# Antibody Fv variants against the UPF0122 protein LIP_1627

The target was LIP_1627, a UPF0122 protein from Bacillota, and the sequence used may represent one domain of it. The site was a largely helical surface with aromatic and acidic side chains. All structures and outcomes were computed, so statements about binding are predictions with no affinity measurements behind them.

Target: MEMGLLYDSYGELLTEKQRRFFELYFLDDLSLGEIADQFAVSRQAVYDILRRSQNTLERMEAKLGLVAAERARAGRLASLMTDAERLVQALADPASGSPEARRAAEAVRRGLEGLRSLERADAGGGAAGGLRTSE

Starting Fv: VH: EVQLQQSGPELVKPGASVKMSCKASGYTFTDYNMHWVKQKPGQGLEWIGYIAPAFGLTKYNEKFKGKATLTSDKSSSTAYMELSSLTSEDSAVYYCARDRTGGYWGQGTLVTVSA VL: DIVMTQSPATLSVTPGDRVSLSCRASQSIGNNLHWYRQKSHESPRLLIKYAKKRVSGIPSRFSGSGSGSDFTLSINSVEPEDVGVYYCQNLVRSTITFGSGTKLEIK

Structure prediction before any mutation:
């Protein structure tokens, strides 16, 4: 599981110090020594804080599965888009289907594109798993 | 002095795999991430991914997922990259590089994929 | 996904010329922009980090400017040893992106 994705979903559950060290090391590519110098702590202390942060994020994902659920949903959406595009292409030949079938296939494709666009907007809004309408 | 010594050139056939090395010296290997970069002849630089030796964690450019595998051996201070299912598009020089702004690069490993 | 666009693709100059190389990011990257020079058959060499900070050992004729999405590498008086390809590079959330490069040649 990629640390950046875990951080996007669960980073607010970390302490401020854990978040700062995580960002410096995993996102900004600072060394353990550079972080240790910046905060006047030992290299081992930086490592320990990062290991605890990693463990916290992984435990939350084990309990809540938000990142896995988003990936599964994104994967299903991508498969449906592929199938919808195949269906639209297959129905492009007038001999292959009715006007009603072609219109229904296009409506499905547009609906899936709309869902994909909504998923991207929610991801851009901060929290992974986004603001979905209540099911 | 920080040094990254990469393994020698490879001539390989399509469909094969190749594993190259990047041996680090002059610093604490587990303190820094190791990045890998591809450069096809006459072309620009393309980031492949990195490995964080302290945690055994990797991040890949999506383009290289399934193509490249990054590993490391802390006891020998060596980072490795394996390229699988080689095609002519994989013919390039491959660099290892330490840290985002330190400017420490290996000398490059030339991979030539030829039938 | 950030795209780094460099211009011009090739720049032919006479020694002593002042030159400017452009790098544009597809979205704001703050000052997370670094400049490299790669000479023929060599590894890239870092020149400028964080848009403006010259690396130790790099001649003072090199300078960087810009922030956000528009960045410039300037060479005040080009020398023959400056021949090579110049790349801009960013790192955002542990992802590295390189520009396409500007080739600097001597006429």
């Amino acid at each position: 599981m990629e640390m950046g994705l875990l951080y996007d979903s669960y980073g607010e559950l970390l302490t401020e110090k854990q978040r700062r060290f995580f960002e410096l090391y995993f996102l900004d590519d600072l060394s353990l020594g550079e972080i240790a110098d910046q905060f006047a702590v030992s290299r081992q202390a930086v490592y320990d804080i990062l290991r605890r942060s990693q463990n916290t994020l992984e435990r939350m994902e084990a309990k809540l599965g938000l990142v896995a659920a988003e990936r599964a949903r994104a994967g299903r959406l991508a498969s449906l888009m592929t199938d919808a595009e195949r269906l639209v292409q297959a129905l492009a030949d007038p001999a292959s289907g009715s006007p009603e079938a072609r219109r229904a296939a296009e409506a499905v494709r547009r609906g899936l594109e709309g869902l994909r666009s909504l998923e991207r907007a929610d991801a851009g809004g901060g929290a992974a798993g986004g603001l979905r309408t209540s099911e | 002095e920080v040094q990254l010594q990469q393994s020698g050139p490879e001539l390989v056939k399509p469909g094969a795999s190749v594993k190259m090395s990047c041996k680090a010296s002059g610093y604490t290997f587990t303190d820094y991430n190791m990045h890998w970069v591809k450069q096809k002849p006459g072309q620009g630089l393309e980031w492949i991914g990195y490995i964080a030796p302290a945690f055994g964690l990797t991040k890949y450019n999506e383009k290289f997922k399934g193509k490249a595998t990054l590993t490391s051996d802390k006891s020998s201070s060596t980072a490795y990259m394996e390229l699988s299912s080689l095609t002519s598009e994989d013919s390039a020089v491959y660099y290892c590089a330490r840290d985002r702004t330190g400017g420490y690069w290996g000398q490059g490993t030339l991979v030539t994929v030829s039938a | 996904d950030i795209v780094m666009t460099q211009s011009p693709a090739t720049l032919s100059v006479t020694p002593g010329d002042r030159v400017s190389l452009s790098c544009r990011a597809s979205q704001s990257i703050g000052n997370n922009l670094h400049w490299y020079r790669q000479k023929s058959h060599e590894s890239p060499r870092l020149l400028i980090k964080y848009a403006k900070k010259r690396v130790s050992g790099i001649p003072s004729r090199f300078s960087g400017s810009g922030s956000g999405s528009d960045f410039t590498l300037s060479i005040n008086s080009v020398e023959p040893e400056d021949v090579g390809v110049y790349y801009c590079q960013n790192l955002v959330r542990s992802t590295i992106t390189f520009g396409s490069g500007t080739k600097l040649e001597i006429k």

Binder residues carry H: (heavy chain) or L: (light chain), and target residues have no prefix. Numbering is sequential along each chain. Each variant was made from, and compared with, the best design so far, called the parent.

In the starting model, H:F55 of CDR-H2 lay against Y25, F26, Y47, L50 and R51. H:N33, H:H35 and H:R100 hydrogen-bonded to D29, H:D31 paired with R43, and CDR-L3 met the stretch from F26 to D29.

## 1. H:K59R

Computed binding went down with H:K59R in CDR-H2. The lysine had packed against E2 and formed a salt bridge with it, whereas arginine only grazed that residue. The charge was conserved, so the broader guanidinium group may have fitted this spot less well.

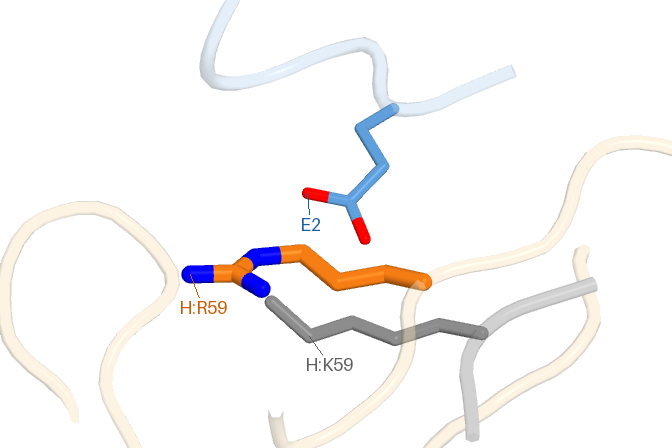
H:K59R beside target E2, with the old side chain gray, the new one orange and target residues blue. Each close-up shows one of several predicted models, with close polar atoms joined by dashes; some don't hold up in repeat predictions, and the text doesn't count them.

## 2. H:D99L

H:D99L in CDR-H3 was superior by the score and became the parent. Both side chains made only marginal contact with D29, but removing a negative charge near this aspartate plausibly eased repulsion. The pose also shifted: H:N33 gained a hydrogen bond to the Y25 backbone and H:Y50 reached L131, while H:R100 lost its salt bridge to E34.

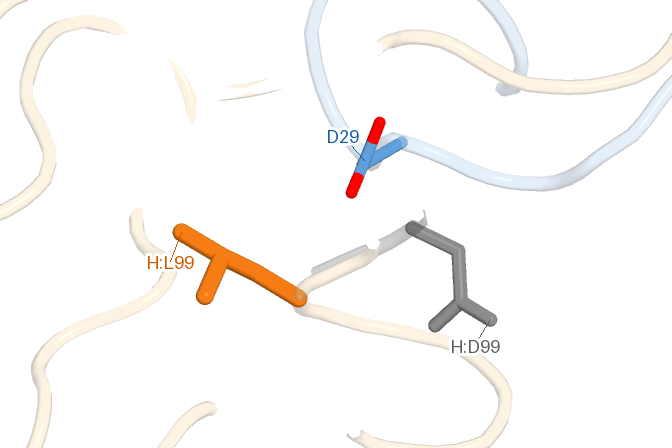
H:D99L with target D29.

## 3. H:D31M and H:G56T

Combining H:D31M in CDR-H1 with H:G56T in CDR-H2 sent computed binding sharply down. Methionine kept the backbone hydrogen bond to L32 but could not replace the salt bridge to R43. Threonine lost the glycine's backbone bonding to S134, and the shifted pose gave up other contacts with the target's C-terminal tail. Either mutation could have been responsible.

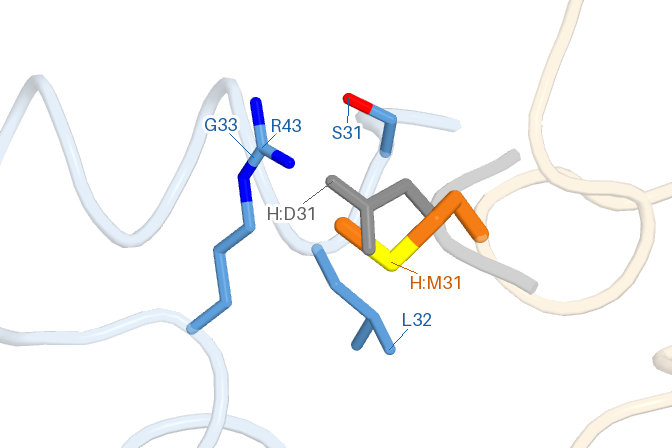
H:D31M with target S31, L32, G33 and R43.

## 4. H:L57K and L:S94P

The variant carrying H:L57K in CDR-H2 and L:S94P in CDR-L3 was inferior by the score. Leucine had touched M3, F26 and L131 to T133; in the altered pose, lysine retained only F26. Proline lost the serine's contact with A127 and found no stable partner. A charge in greasy surroundings and a stiffened loop were both possible causes.

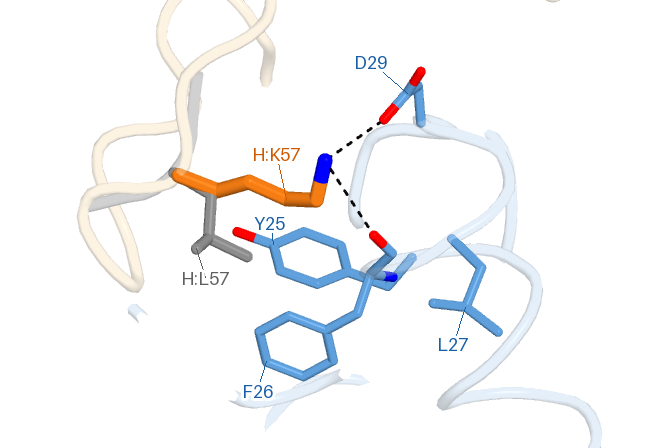
H:L57K with target Y25, F26, L27 and D29, the old binder superposed on the new pose.

## 5. H:Y50L and H:T101S

Computed binding was essentially unchanged by H:Y50L in CDR-H2 together with H:T101S in CDR-H3, and the parent was retained. Leucine lost the tyrosine's hydrogen bond to the F26 backbone and its contact with L131. Serine still hydrogen-bonded to E34, without the threonine's packing. As the pose moved, new contacts from H:F55 to Q54 and H:L57 to F22 may have compensated.

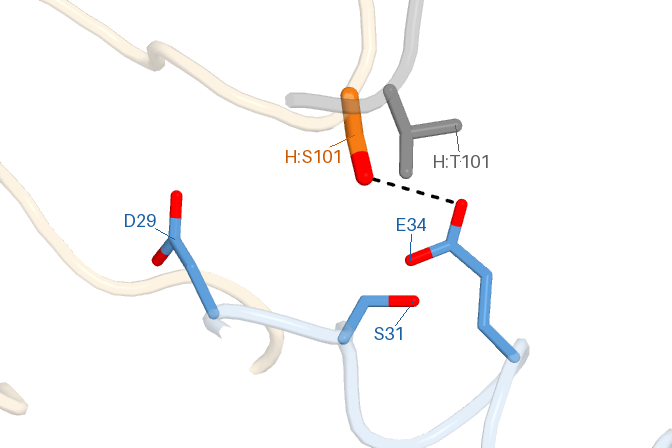
H:T101S with target D29, S31 and E34.

## 6. L:L91N

With L:L91N in CDR-L3, computed binding fell. Leucine had only brushed L27, and asparagine brushed L27, D28 and D29 without forming a hydrogen bond. The pose changed and several tail contacts disappeared. The local contacts explained little, although a polar amide left without a partner may have been costly.

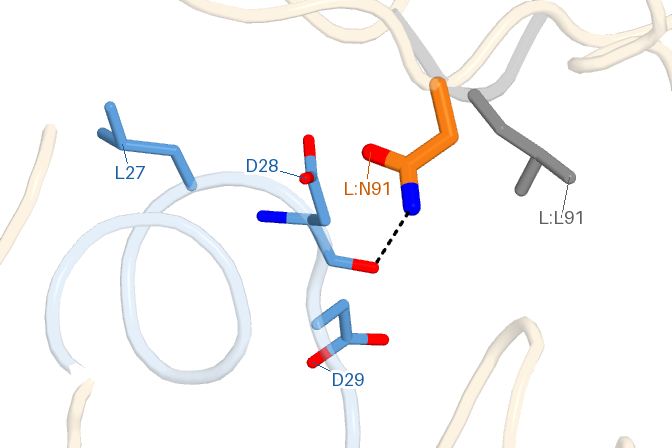
L:L91N with target L27, D28 and D29.

## 7. H:T101E

H:T101E in CDR-H3 raised computed binding and was carried forward. Threonine had hydrogen-bonded to E34, whereas glutamate packed against it and brought two negative charges close together, which would normally be unfavorable. The benefit was probably indirect: in the new pose, which shed tail contacts, salt bridges returned between H:R100 and E34 and between H:K59 and E2.

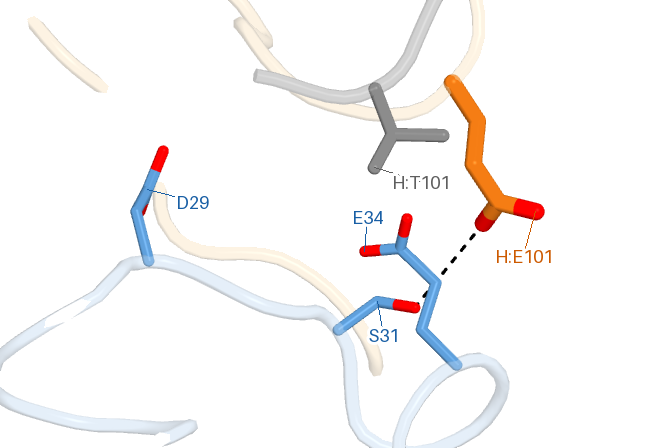
H:T101E with target D29, S31 and E34.

## 8. H:F55W

H:F55W in CDR-H2 was far inferior by the score. Tryptophan touched all of the phenylalanine's partners (Y25, F26, Y47, L50 and R51) and added Q54. However, the pose shifted, breaking the H:N33 hydrogen bond to Y25 and the H:K59 salt bridge to E2. The larger ring may have been too bulky to sit here without displacing the rest of the interface.

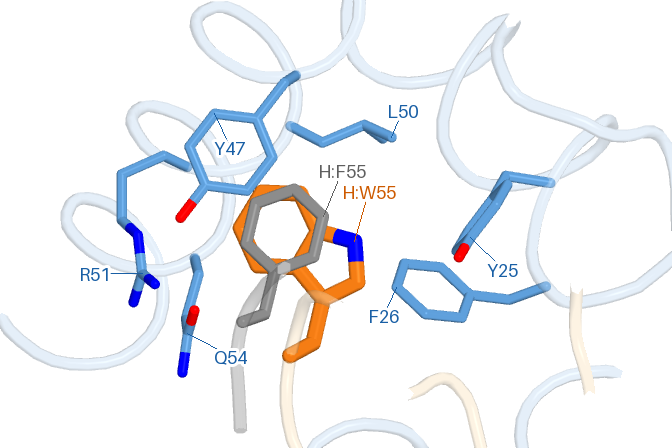
H:F55W with target Y25, F26, Y47, L50, R51 and Q54.

## 9. H:Y50F

The CDR-H2 mutation H:Y50F left computed binding about level and was not adopted. Removing the hydroxyl exchanged a hydrogen bond to the F26 backbone for packing against F26. H:F55 also lost contact with F26, and H:K59 its salt bridge to E2, at no evident net cost.

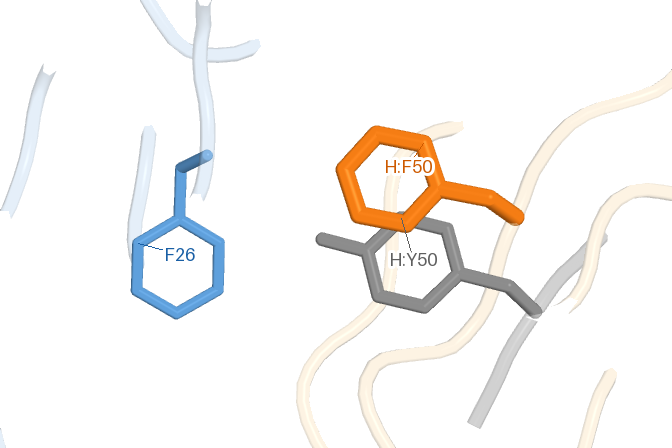
H:Y50F with target F26.

## 10. H:N33I and H:R100S

Computed binding went up when H:N33I in CDR-H1 was paired with H:R100S in CDR-H3, and both entered the parent. Isoleucine replaced hydrogen bonds to Y25 and D29 with packing on Y25. Serine kept contact with D29 but gave up L30 and the salt bridge to E34. Nearby, H:Y50 and H:A52 settled against F26. Better nonpolar packing may have outweighed the lost polar contacts, but neither mutation was tested alone.

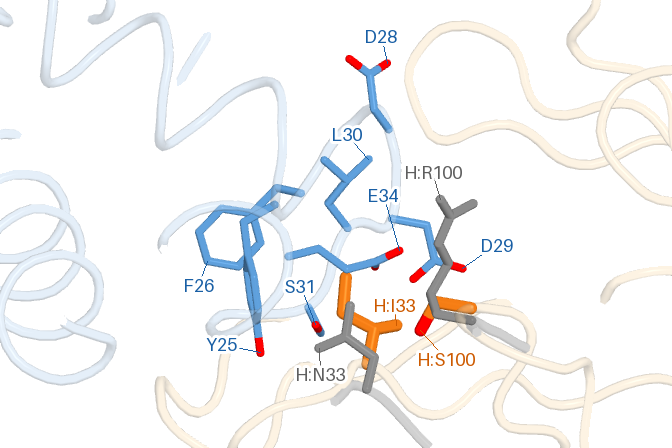
H:R100S and H:N33I with target Y25, F26, D28, D29, L30, S31 and E34.

## 11. L:S94N

L:S94N in CDR-L3 proved inferior by the score. Like serine, asparagine packed against L27 and shared a backbone hydrogen bond with it. The contacts therefore did not account for the decline.

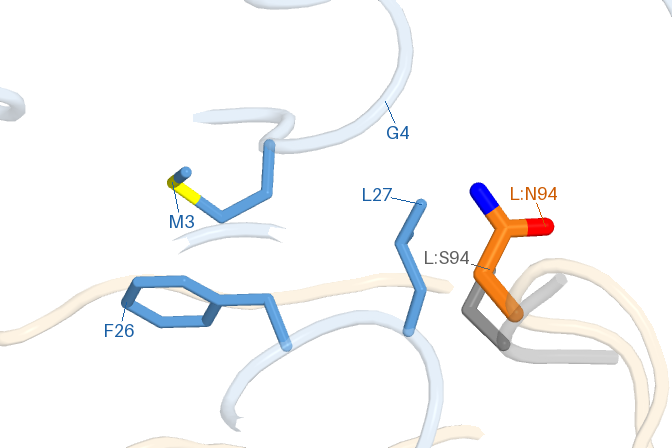
L:S94N with target M3, G4, F26 and L27.

## 12. H:Y32H and H:L57A

Together, H:Y32H in CDR-H1 and H:L57A in CDR-H2 made little difference to the score, so the parent stayed. Histidine rested on S31 as tyrosine had. Alanine kept M3 but no longer reached M1 or F26. A restored salt bridge from H:K59 to E2 may have offset the reduced packing.

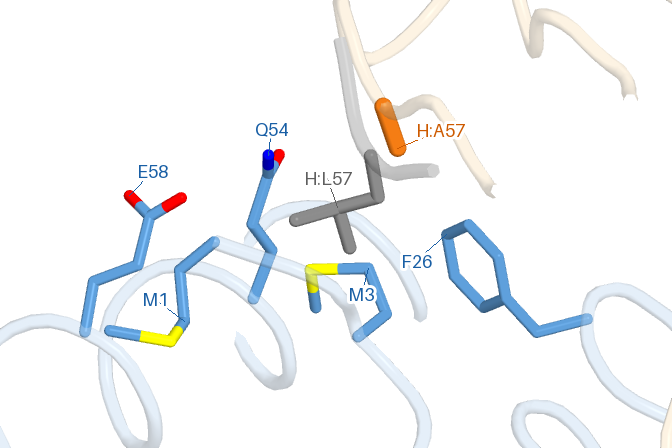
H:L57A with target M1, M3, F26, Q54 and E58.

## 13. H:S100H

H:S100H in CDR-H3 drove computed binding steeply down. Serine had simply packed on D29, while histidine added contact with L30 and hydrogen bonds to E34 and the D29 backbone. Elsewhere, packing was lost between H:D31 and L32, H:H35 and D29, and H:Y50 and F26. The rigid ring may have made its own contacts at the expense of the wider fit.

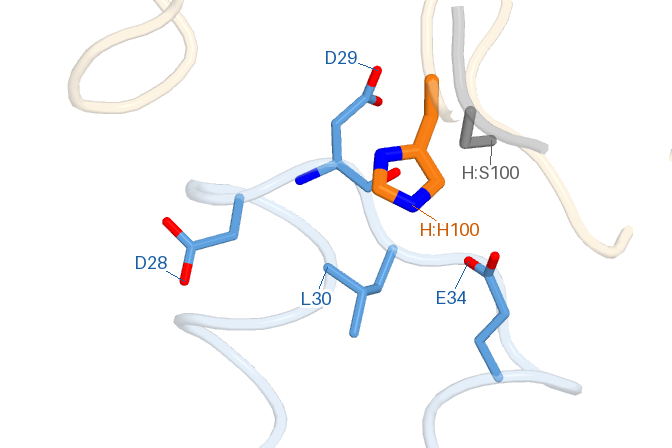
H:S100H with target D28, D29, L30 and E34.

## 14. H:Y50F

Made on the current parent, H:Y50F again scored about the same and was not kept. Phenylalanine lost the hydrogen bond to the F26 backbone, preserved the packing on F26 and also reached M3. The hydroxyl thus appeared dispensable in both backgrounds.

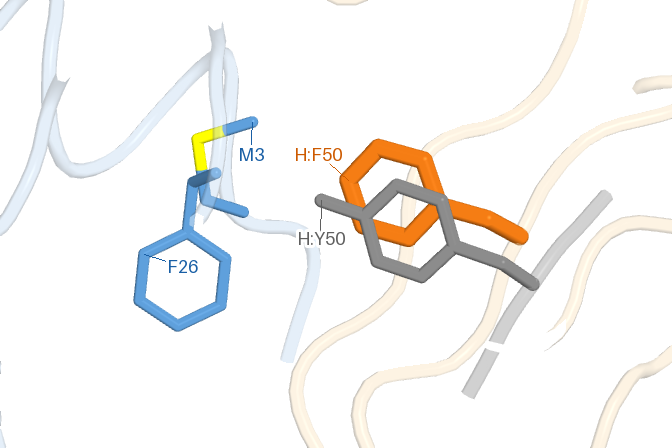
H:Y50F with target M3 and F26.

## 15. H:H35N

Computed binding declined with H:H35N in CDR-H1. Asparagine preserved the hydrogen bond to D29 but not the histidine's packing against it. Although H:I33 now touched D29, L:L91 lost D28 and L:S94 lost its backbone bond to L27. The imidazole may have supplied a shape that helped seat the neighboring light chain on the target.

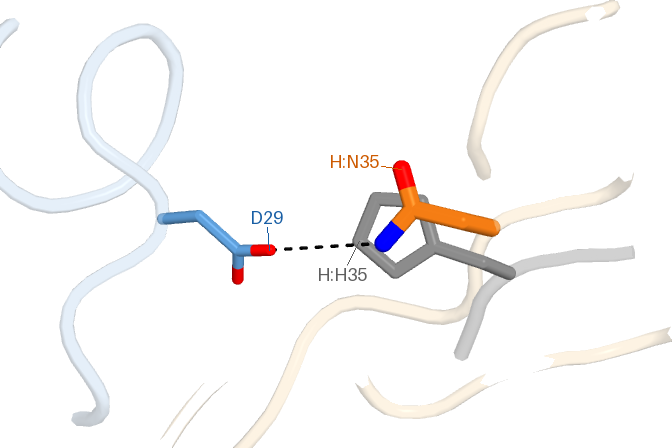
H:H35N with target D29.

## Final design

The best design was variant 10, carrying H:N33I, H:D99L, H:R100S and H:T101E. It was far superior to the start by the score, and its interface was predicted with confidence.

Final Fv: VH: EVQLQQSGPELVKPGASVKMSCKASGYTFTDYIMHWVKQKPGQGLEWIGYIAPAFGLTKYNEKFKGKATLTSDKSSSTAYMELSSLTSEDSAVYYCARLSEGGYWGQGTLVTVSA VL: DIVMTQSPATLSVTPGDRVSLSCRASQSIGNNLHWYRQKSHESPRLLIKYAKKRVSGIPSRFSGSGSGSDFTLSINSVEPEDVGVYYCQNLVRSTITFGSGTKLEIK

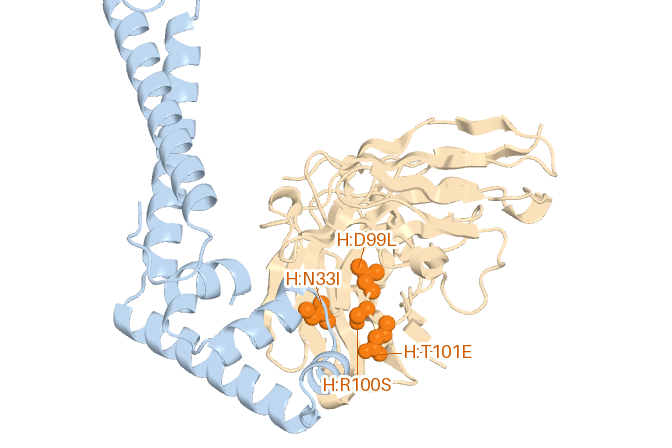
The final complex, with the target pale blue, the binder pale orange and side chains that differ from the start as orange spheres.

## What the predictions favor

The modelled interface centered on the patch formed by Y25, F26, Y47 and L50. The predictions favored phenylalanine over tryptophan at H:55, flanked by H:I33, H:A52, H:L57 and either tyrosine or phenylalanine at H:50.

Around D29, they favored histidine at H:35 for both hydrogen bonding and packing, leucine over aspartate at H:99, and serine over histidine at H:100. Glutamate was preferred at H:101, where it hydrogen-bonded to S31 in the final model despite lying near E34. In CDR-L3, L:L91 against D28 and D29 and L:S94 against L27 were each preferable to asparagine. H:D31 complemented R43, although its contribution was never isolated.

The substitutions to avoid were larger rings at H:55 and H:100, asparagine at H:35, L:91 or L:94, and arginine at H:59, along with the pairs H:D31M/H:G56T and H:L57K/L:S94P. Extra contacts at a mutated residue did not ensure better predicted binding when the surrounding interface loosened.